# Editing a nanobody against a DUF302 protein

A glutamate projects from a helix of our target, a DUF302 domain-containing protein from Actinomycetota, and hydrogen-bonds to the backbone of a nanobody's CDR2 loop. Hydrophobic side chains flank it, with a second glutamate one helical turn away and a lysine and arginine on another helix. All structures and binding changes here are computational predictions, not experimental observations.

The target sequence: MEAIEKFVDGDIATVEPRVREELVKRGFGVLTEIDVAATLKAKIGVERNPLKILGACNPGFANRALEADPTVALMMPCNVVLSQEGNQVRISAVDPTMMMDSPGMKALADEAVELLRAAVSAV

The starting nanobody: QVQLVESGGSLVQPGGSLRLSCAASGRTSNILLMGWFRQAPGKEREFVAAITWIIGSTNYADSAKGRFTLSRDNTKNTVYLQMNSLKPDDTAVYYCAALVVLRRYDEYETSYYWGQGTQVTVSS

Numbering runs sequentially along each chain and follows no antibody scheme. Edits are always to the nanobody, and each variant is compared with the parent sequence, meaning the best design up to that point.

1. The first edit is isoleucine 55 to leucine. This CDR2 residue nestles among the target's Asn58, Gly60, Phe61, Leu108, Glu111 and Ala112, with its backbone hydrogen-bonded to Glu111. The swap is predicted to be tolerated, with no real gain, so the parent sequence stays. Leucine keeps that bond and reaches the target's Arg64, but lets go of Asn58 and Ala112. Elsewhere, the nanobody's Arg104 gains a salt bridge to Glu114, while its Ser57 loses a hydrogen bond to Gly60. The gains and losses probably cancel.

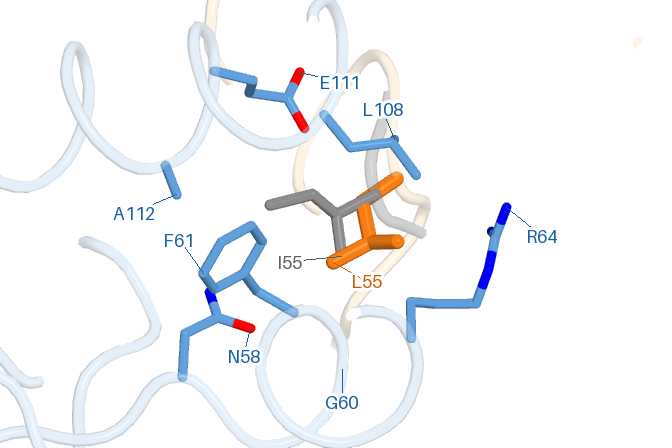
Isoleucine 55 (gray) to leucine (orange), with target residues in blue, including Phe61, Arg64 and Glu111. Only one of the repeated predictions is pictured each time, with dashes for its possible hydrogen bonds; the discussion ignores those that don't recur across predictions.

2. Leucine 32 to tyrosine, isoleucine 55 to valine and leucine 99 to glycine come together. In CDR1, Leu32 rests on the target's Glu114 and Leu115; Ile55 sits by Phe61; and in CDR3, Leu99 grazes Arg26, Leu115 and Ala118. Predicted affinity is far lower, and the nanobody cannot be placed reliably. Shrinking two hydrophobic side chains while enlarging another may spoil the fit, but no single edit can be blamed.

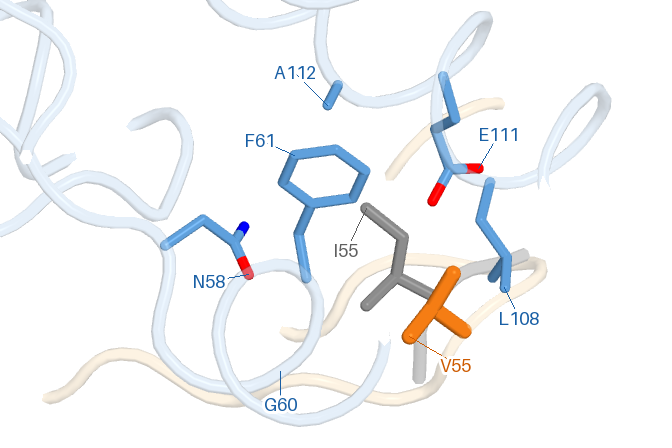
Isoleucine 55 to valine, overlaid on the parent's pose, near the target's Phe61, Leu108 and Glu111.

3. In CDR3, valine 101 to lysine replaces a side chain that only brushes the target's Glu114. The edit is predicted to strengthen binding, and this variant becomes the parent sequence. Lysine lies against Glu114 and forms a salt bridge with it. Its length and positive charge likely suit the carboxylate, outweighing the packing that the nanobody's Tyr108 loses there.

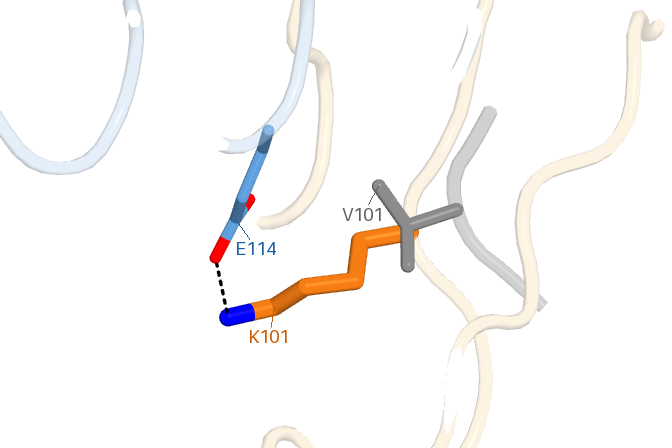
Valine 101 to lysine, beside the target's Glu114.

4. Further along CDR3 comes tyrosine 112 to tryptophan. The tyrosine makes only glancing contact with the target's Lys25 and Arg26. Predicted affinity is higher, and the edit is carried forward. Tryptophan settles against Arg26, plausibly because its broader ring offers more surface to a long, basic side chain.

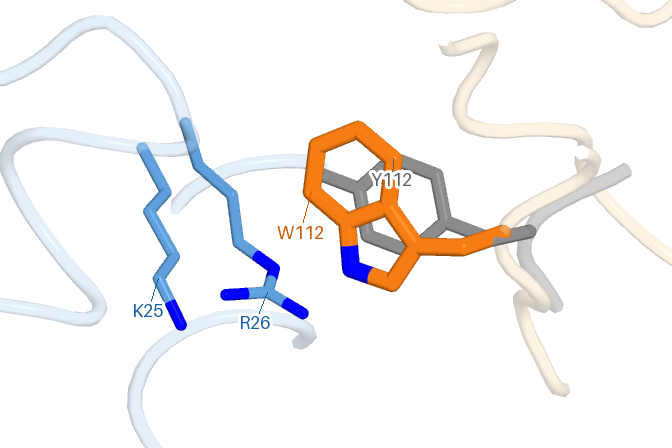
Tyrosine 112 to tryptophan, with the target's Lys25 and Arg26.

5. Leucine 32 to phenylalanine puts a ring where leucine meets the target's Glu114 and Leu115. This is predicted to weaken binding, so it is dropped. Phenylalanine retains both neighbors and adds Glu111, so the contacts alone do not explain the result. A rigid ring may fit this helix less comfortably.

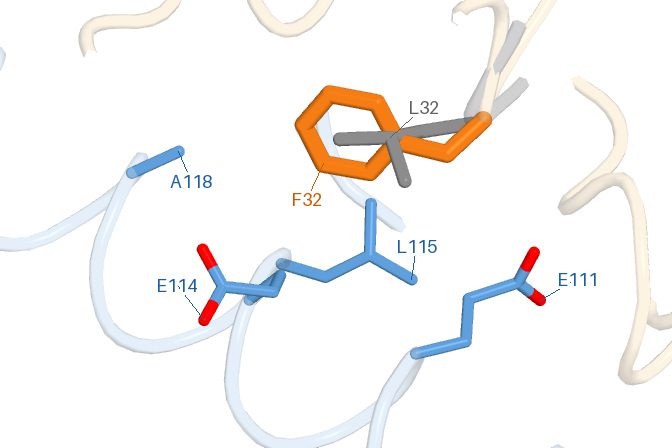
Leucine 32 to phenylalanine, near the target's Glu111, Glu114 and Leu115.

6. Next is leucine 99 to tryptophan, at a position now resting against the target's Arg26. The edit is predicted to destabilize the complex severely and is rejected. No trustworthy binding arrangement emerges, so the cause is uncertain, but the double ring may be too large for the space between Arg26 and the Leu115 helix.

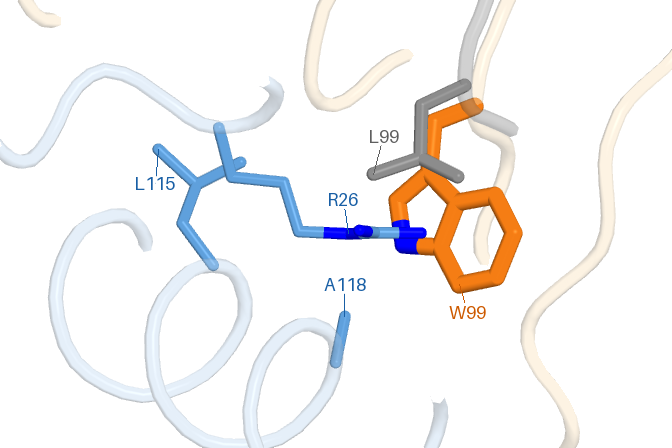
Leucine 99 to tryptophan, with the target's Arg26, Leu115 and Ala118.

7. Leucine 32 to tyrosine now appears alone, again replacing the contact with the target's Glu114 and Leu115. Predicted affinity falls, and leucine stays. Tyrosine touches Glu114 but leaves Leu115, and the nanobody's Lys101 loses its salt bridge. Together with the phenylalanine result, this suggests that aromatic rings suit the position poorly.

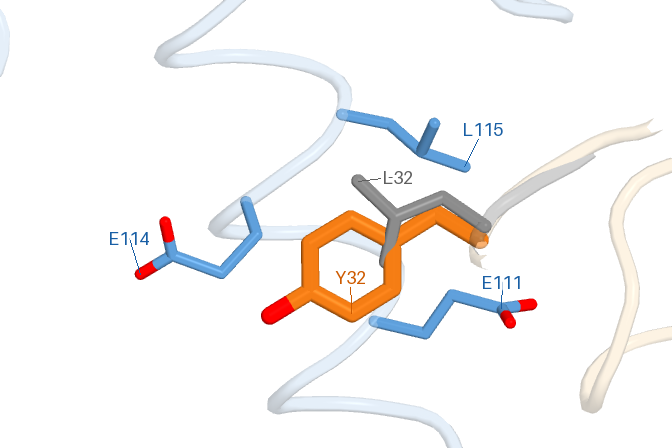
Leucine 32 to tyrosine, alongside the target's Glu111, Glu114 and Leu115.

8. This variant combines leucine 33 to valine in CDR1 with threonine 52 to glutamine and tryptophan 53 to arginine in CDR2. Leu33 leans on the target's Arg26, Thr52 on Leu115, and Trp53 skims Glu111. The set is predicted to stabilize the complex and becomes the parent sequence. Gln52 keeps the Leu115 contact and adds a hydrogen bond to the target's Asn58. Val33 and Arg53 make little contact, and the nanobody's Trp112 shifts from Arg26 to Lys25. The new bond may help, but the credit belongs to the edits as a group.

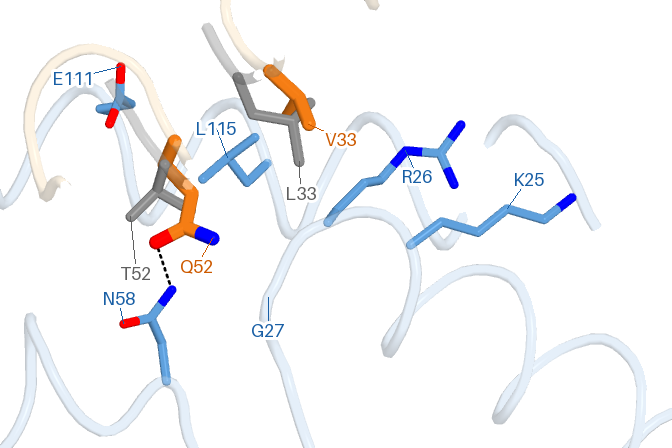
Threonine 52 to glutamine and leucine 33 to valine, with the target's Arg26, Asn58 and Leu115.

9. Leucine 99 to phenylalanine revisits the side chain lying on the target's Arg26. The change is predicted to be damaging and is not kept. The ring extends to Leu115 and Ala118, but the nanobody's Leu32 comes away from Glu114 and its Thr110 from Ala118. As with tryptophan, extra bulk may crowd the neighbors.

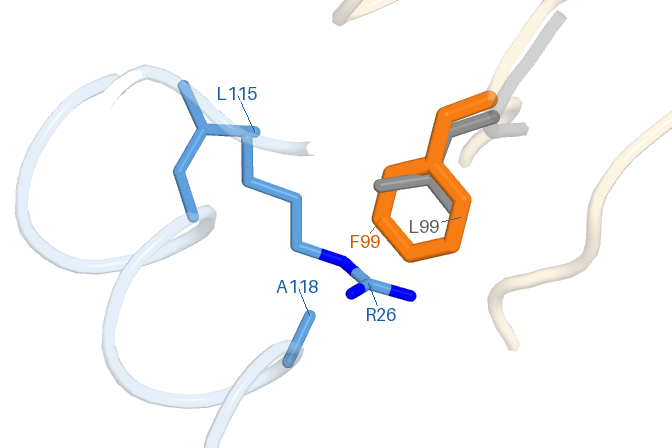
Leucine 99 to phenylalanine, among the target's Arg26, Leu115 and Ala118.

10. Back in CDR2, isoleucine 55 to phenylalanine alters the residue tucked between the target's Phe61, Leu108 and Ala112. Predicted affinity drops sharply, so the parent sequence stands. Phenylalanine reaches Leu115 but loses Leu108. The backbone bonds from positions 54 and 55 to Glu111 disappear, and the nanobody's Ile54 leaves Ala107 and Leu108. The ring seems to pry the loop off the helix.

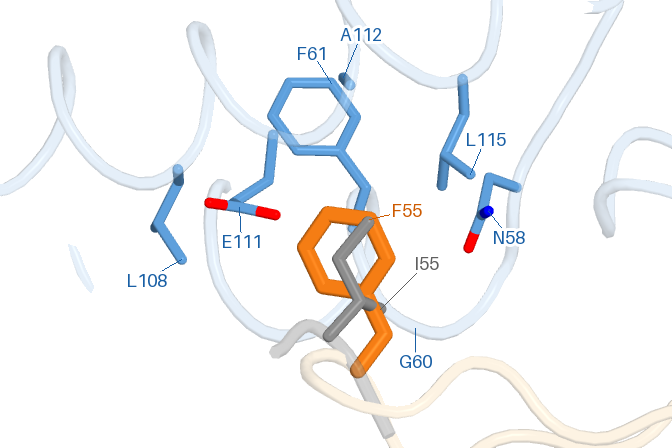
Isoleucine 55 to phenylalanine, surrounded by the target's Phe61, Leu108, Glu111 and Leu115.

11. Here the edits are arginine 53 to histidine, isoleucine 54 to asparagine and lysine 101 to histidine. Arg53 grazes the target's Glu111; Ile54 covers Ala107, Leu108 and Glu111, bonding to the last through its backbone; and Lys101 pairs with Glu114. The combination is predicted to weaken binding and is set aside. His53 has no lasting contact, Asn54 bonds to Glu111 but abandons Ala107 and Leu108, and His101 offers a hydrogen bond in place of the salt bridge. Lost hydrophobic cover and lost charge pairing could both contribute.

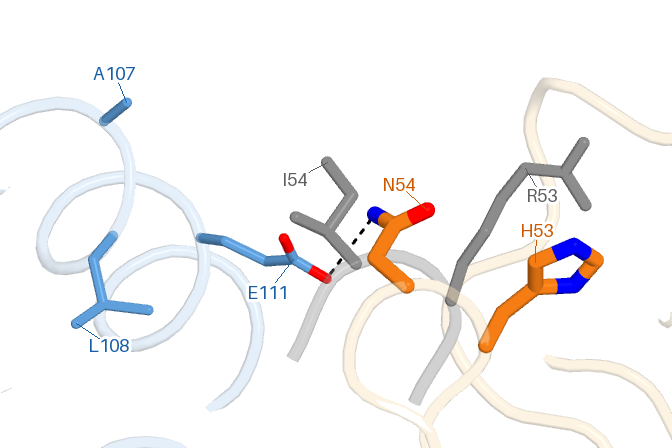
Isoleucine 54 to asparagine and arginine 53 to histidine, by the target's Ala107, Leu108 and Glu111.

12. Arginine 53 to tyrosine joins asparagine 59 to glutamine and leucine 99 to isoleucine. Arg53 lies at the edge of the target's Glu111, Asn59 in CDR2 bonds to the backbone of Val24 and touches Gly27, and Leu99 meets Arg26. Predicted affinity is much lower, with no dependable placement of the nanobody, and the variant is discarded. A longer amide might miss the Val24 backbone, though the edits cannot be separated.

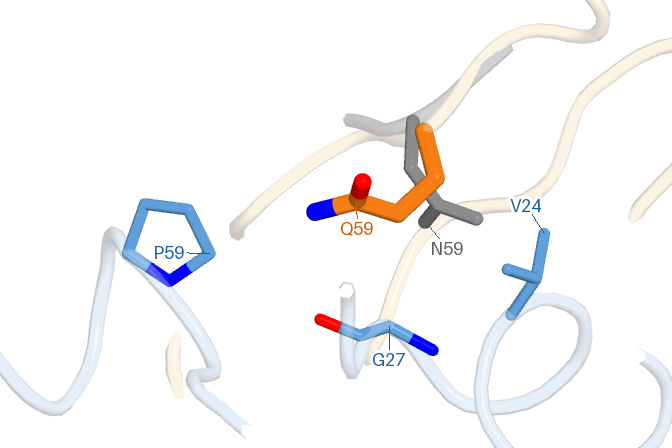
Asparagine 59 to glutamine, superimposed on the parent's pose, near the target's Val24, Gly27 and Pro59.

13. Isoleucine 54 to histidine is a single edit over the target's Ala107, Leu108 and Glu111. It is predicted to destabilize the complex, and isoleucine remains. Histidine preserves the backbone bond to Glu111 but loses Ala107 and Leu108, while the nanobody's Ile55 slips off Asn58. A polar ring is probably a poor match for this hydrophobic patch.

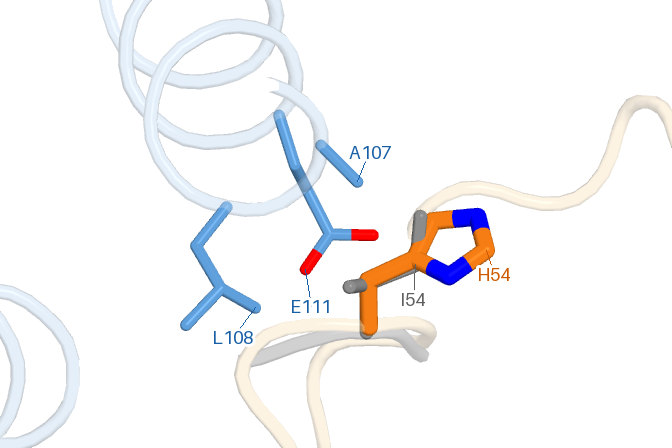
Isoleucine 54 to histidine, facing the target's Ala107, Leu108 and Glu111.

14. Isoleucine 54 to valine trims a carbon from the same side chain on the target's Ala107, Leu108 and Glu111. Predicted affinity is essentially unchanged, and the parent sequence is retained. Valine keeps all of isoleucine's contacts, including the backbone bond, which suggests that a branched hydrophobic group is enough here.

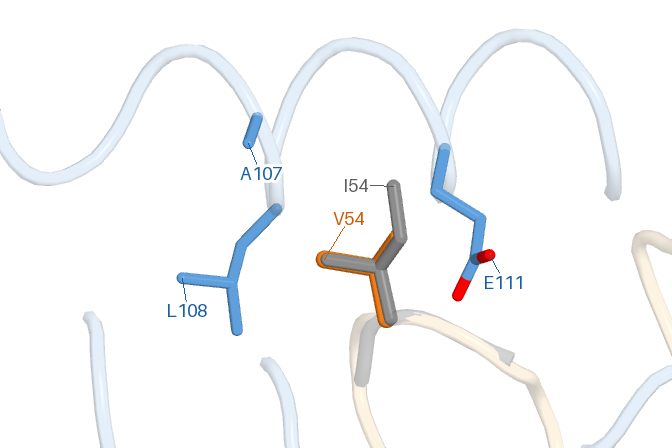
Isoleucine 54 to valine, against the target's Ala107, Leu108 and Glu111.

15. Valine 33 to isoleucine arrives with glutamine 52 to serine and asparagine 59 to serine. Val33 is loosely in touch with the target's Lys25, Arg26 and Leu115; Gln52 engages Asn58 and Leu115; and Asn59 engages Val24 and Gly27. Together they are predicted to be damaging, and none is kept. Ile33 sits closer to Arg26 and Leu115, but Ser52 trades its old partners for a hydrogen bond to Glu111. Ser59 keeps the Val24 bond without touching Gly27, and the nanobody's Trp112 loses Lys25. The serines may be too short to fill their places.

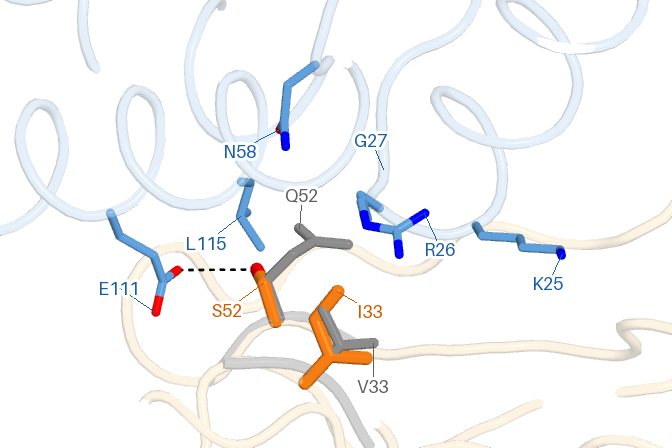
Glutamine 52 to serine and valine 33 to isoleucine, with the target's Arg26, Asn58, Glu111 and Leu115.

16. Another variant carries valine 33 to threonine, isoleucine 54 to lysine and serine 57 to arginine. Val33 lightly touches the target around Arg26, Ile54 covers Ala107 and Leu108, and Ser57 in CDR2 bonds to the backbone of Gly60. This is predicted to weaken binding greatly, and the variant, whose position on the target is uncertain, is dropped. Long charged side chains may suit neither the hydrophobic patch nor the close backbone contact, but no edit is isolated.

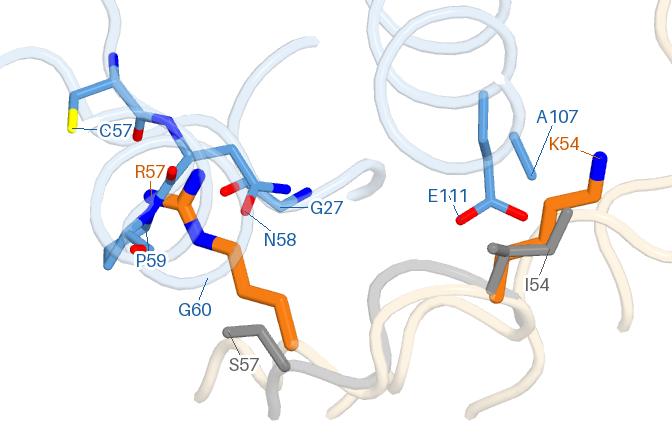
Isoleucine 54 to lysine and serine 57 to arginine, overlaid on the parent's pose, near the target's Gly60, Ala107 and Glu111.

17. Glutamine 52 to lysine accompanies isoleucine 55 to alanine and tyrosine 108 to glutamine. Gln52 bonds to the target's Asn58, Ile55 occupies the hollow by Phe61, and Tyr108 in CDR3 now rests on Arg117. The set is predicted to destabilize the complex heavily, yields no convincing bound structure, and is rejected. Alanine could leave the hollow underfilled, although either companion edit may also matter.

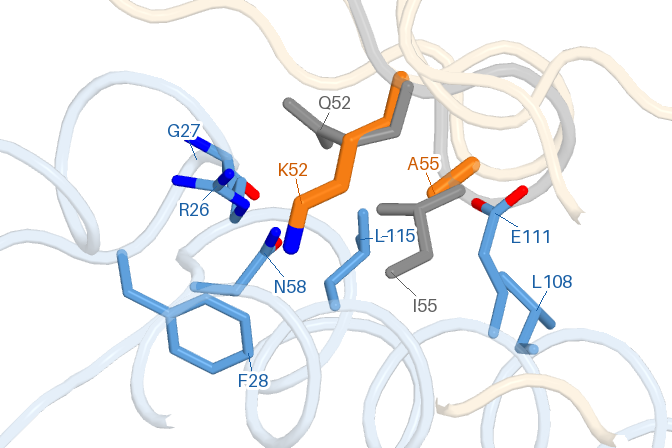
Isoleucine 55 to alanine and glutamine 52 to lysine, laid over the parent's pose, with the target's Asn58, Leu108 and Leu115.

The best design overall is variant 8, which carries Val33, Gln52, Arg53, Lys101 and Trp112. Its predicted affinity is far higher than the starting nanobody's, and its interface is modelled with confidence.

The final sequence: QVQLVESGGSLVQPGGSLRLSCAASGRTSNILVMGWFRQAPGKEREFVAAIQRIIGSTNYADSAKGRFTLSRDNTKNTVYLQMNSLKPDDTAVYYCAALVKLRRYDEYETSWYWGQGTQVTVSS

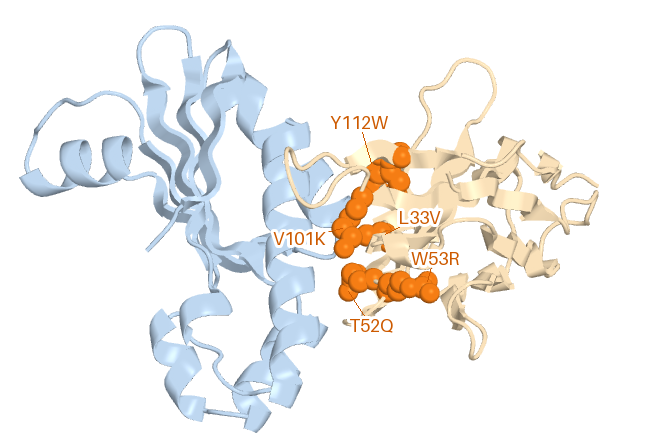
The final complex, with the target in pale blue, the nanobody in pale orange and the side chains that differ from the start as orange spheres.

What does this target want? The predictions favor branched aliphatic side chains in CDR2, with the backbone held against the target's Glu111: isoleucine or valine at 54, over Ala107 and Leu108, and isoleucine or leucine at 55, beside Phe61. They also favor lysine at 101 to pair with the target's Glu114, tryptophan at 112 by Lys25 and Arg26, and leucine at 32 and 99.

The nanobody's Gln52, Ser57 and Asn59 supply hydrogen bonds to the target's Asn58, Gly60 and Val24, though none is tested alone. Its framework residues Phe37 and Phe47 stay against Lys25, and its Tyr108 and Thr110 cover Arg117 and Ala118. The predictions argue against aromatic bulk at 32, 55 and 99, polar side chains at 54, and any added contact that comes at the cost of the backbone bonds to Glu111.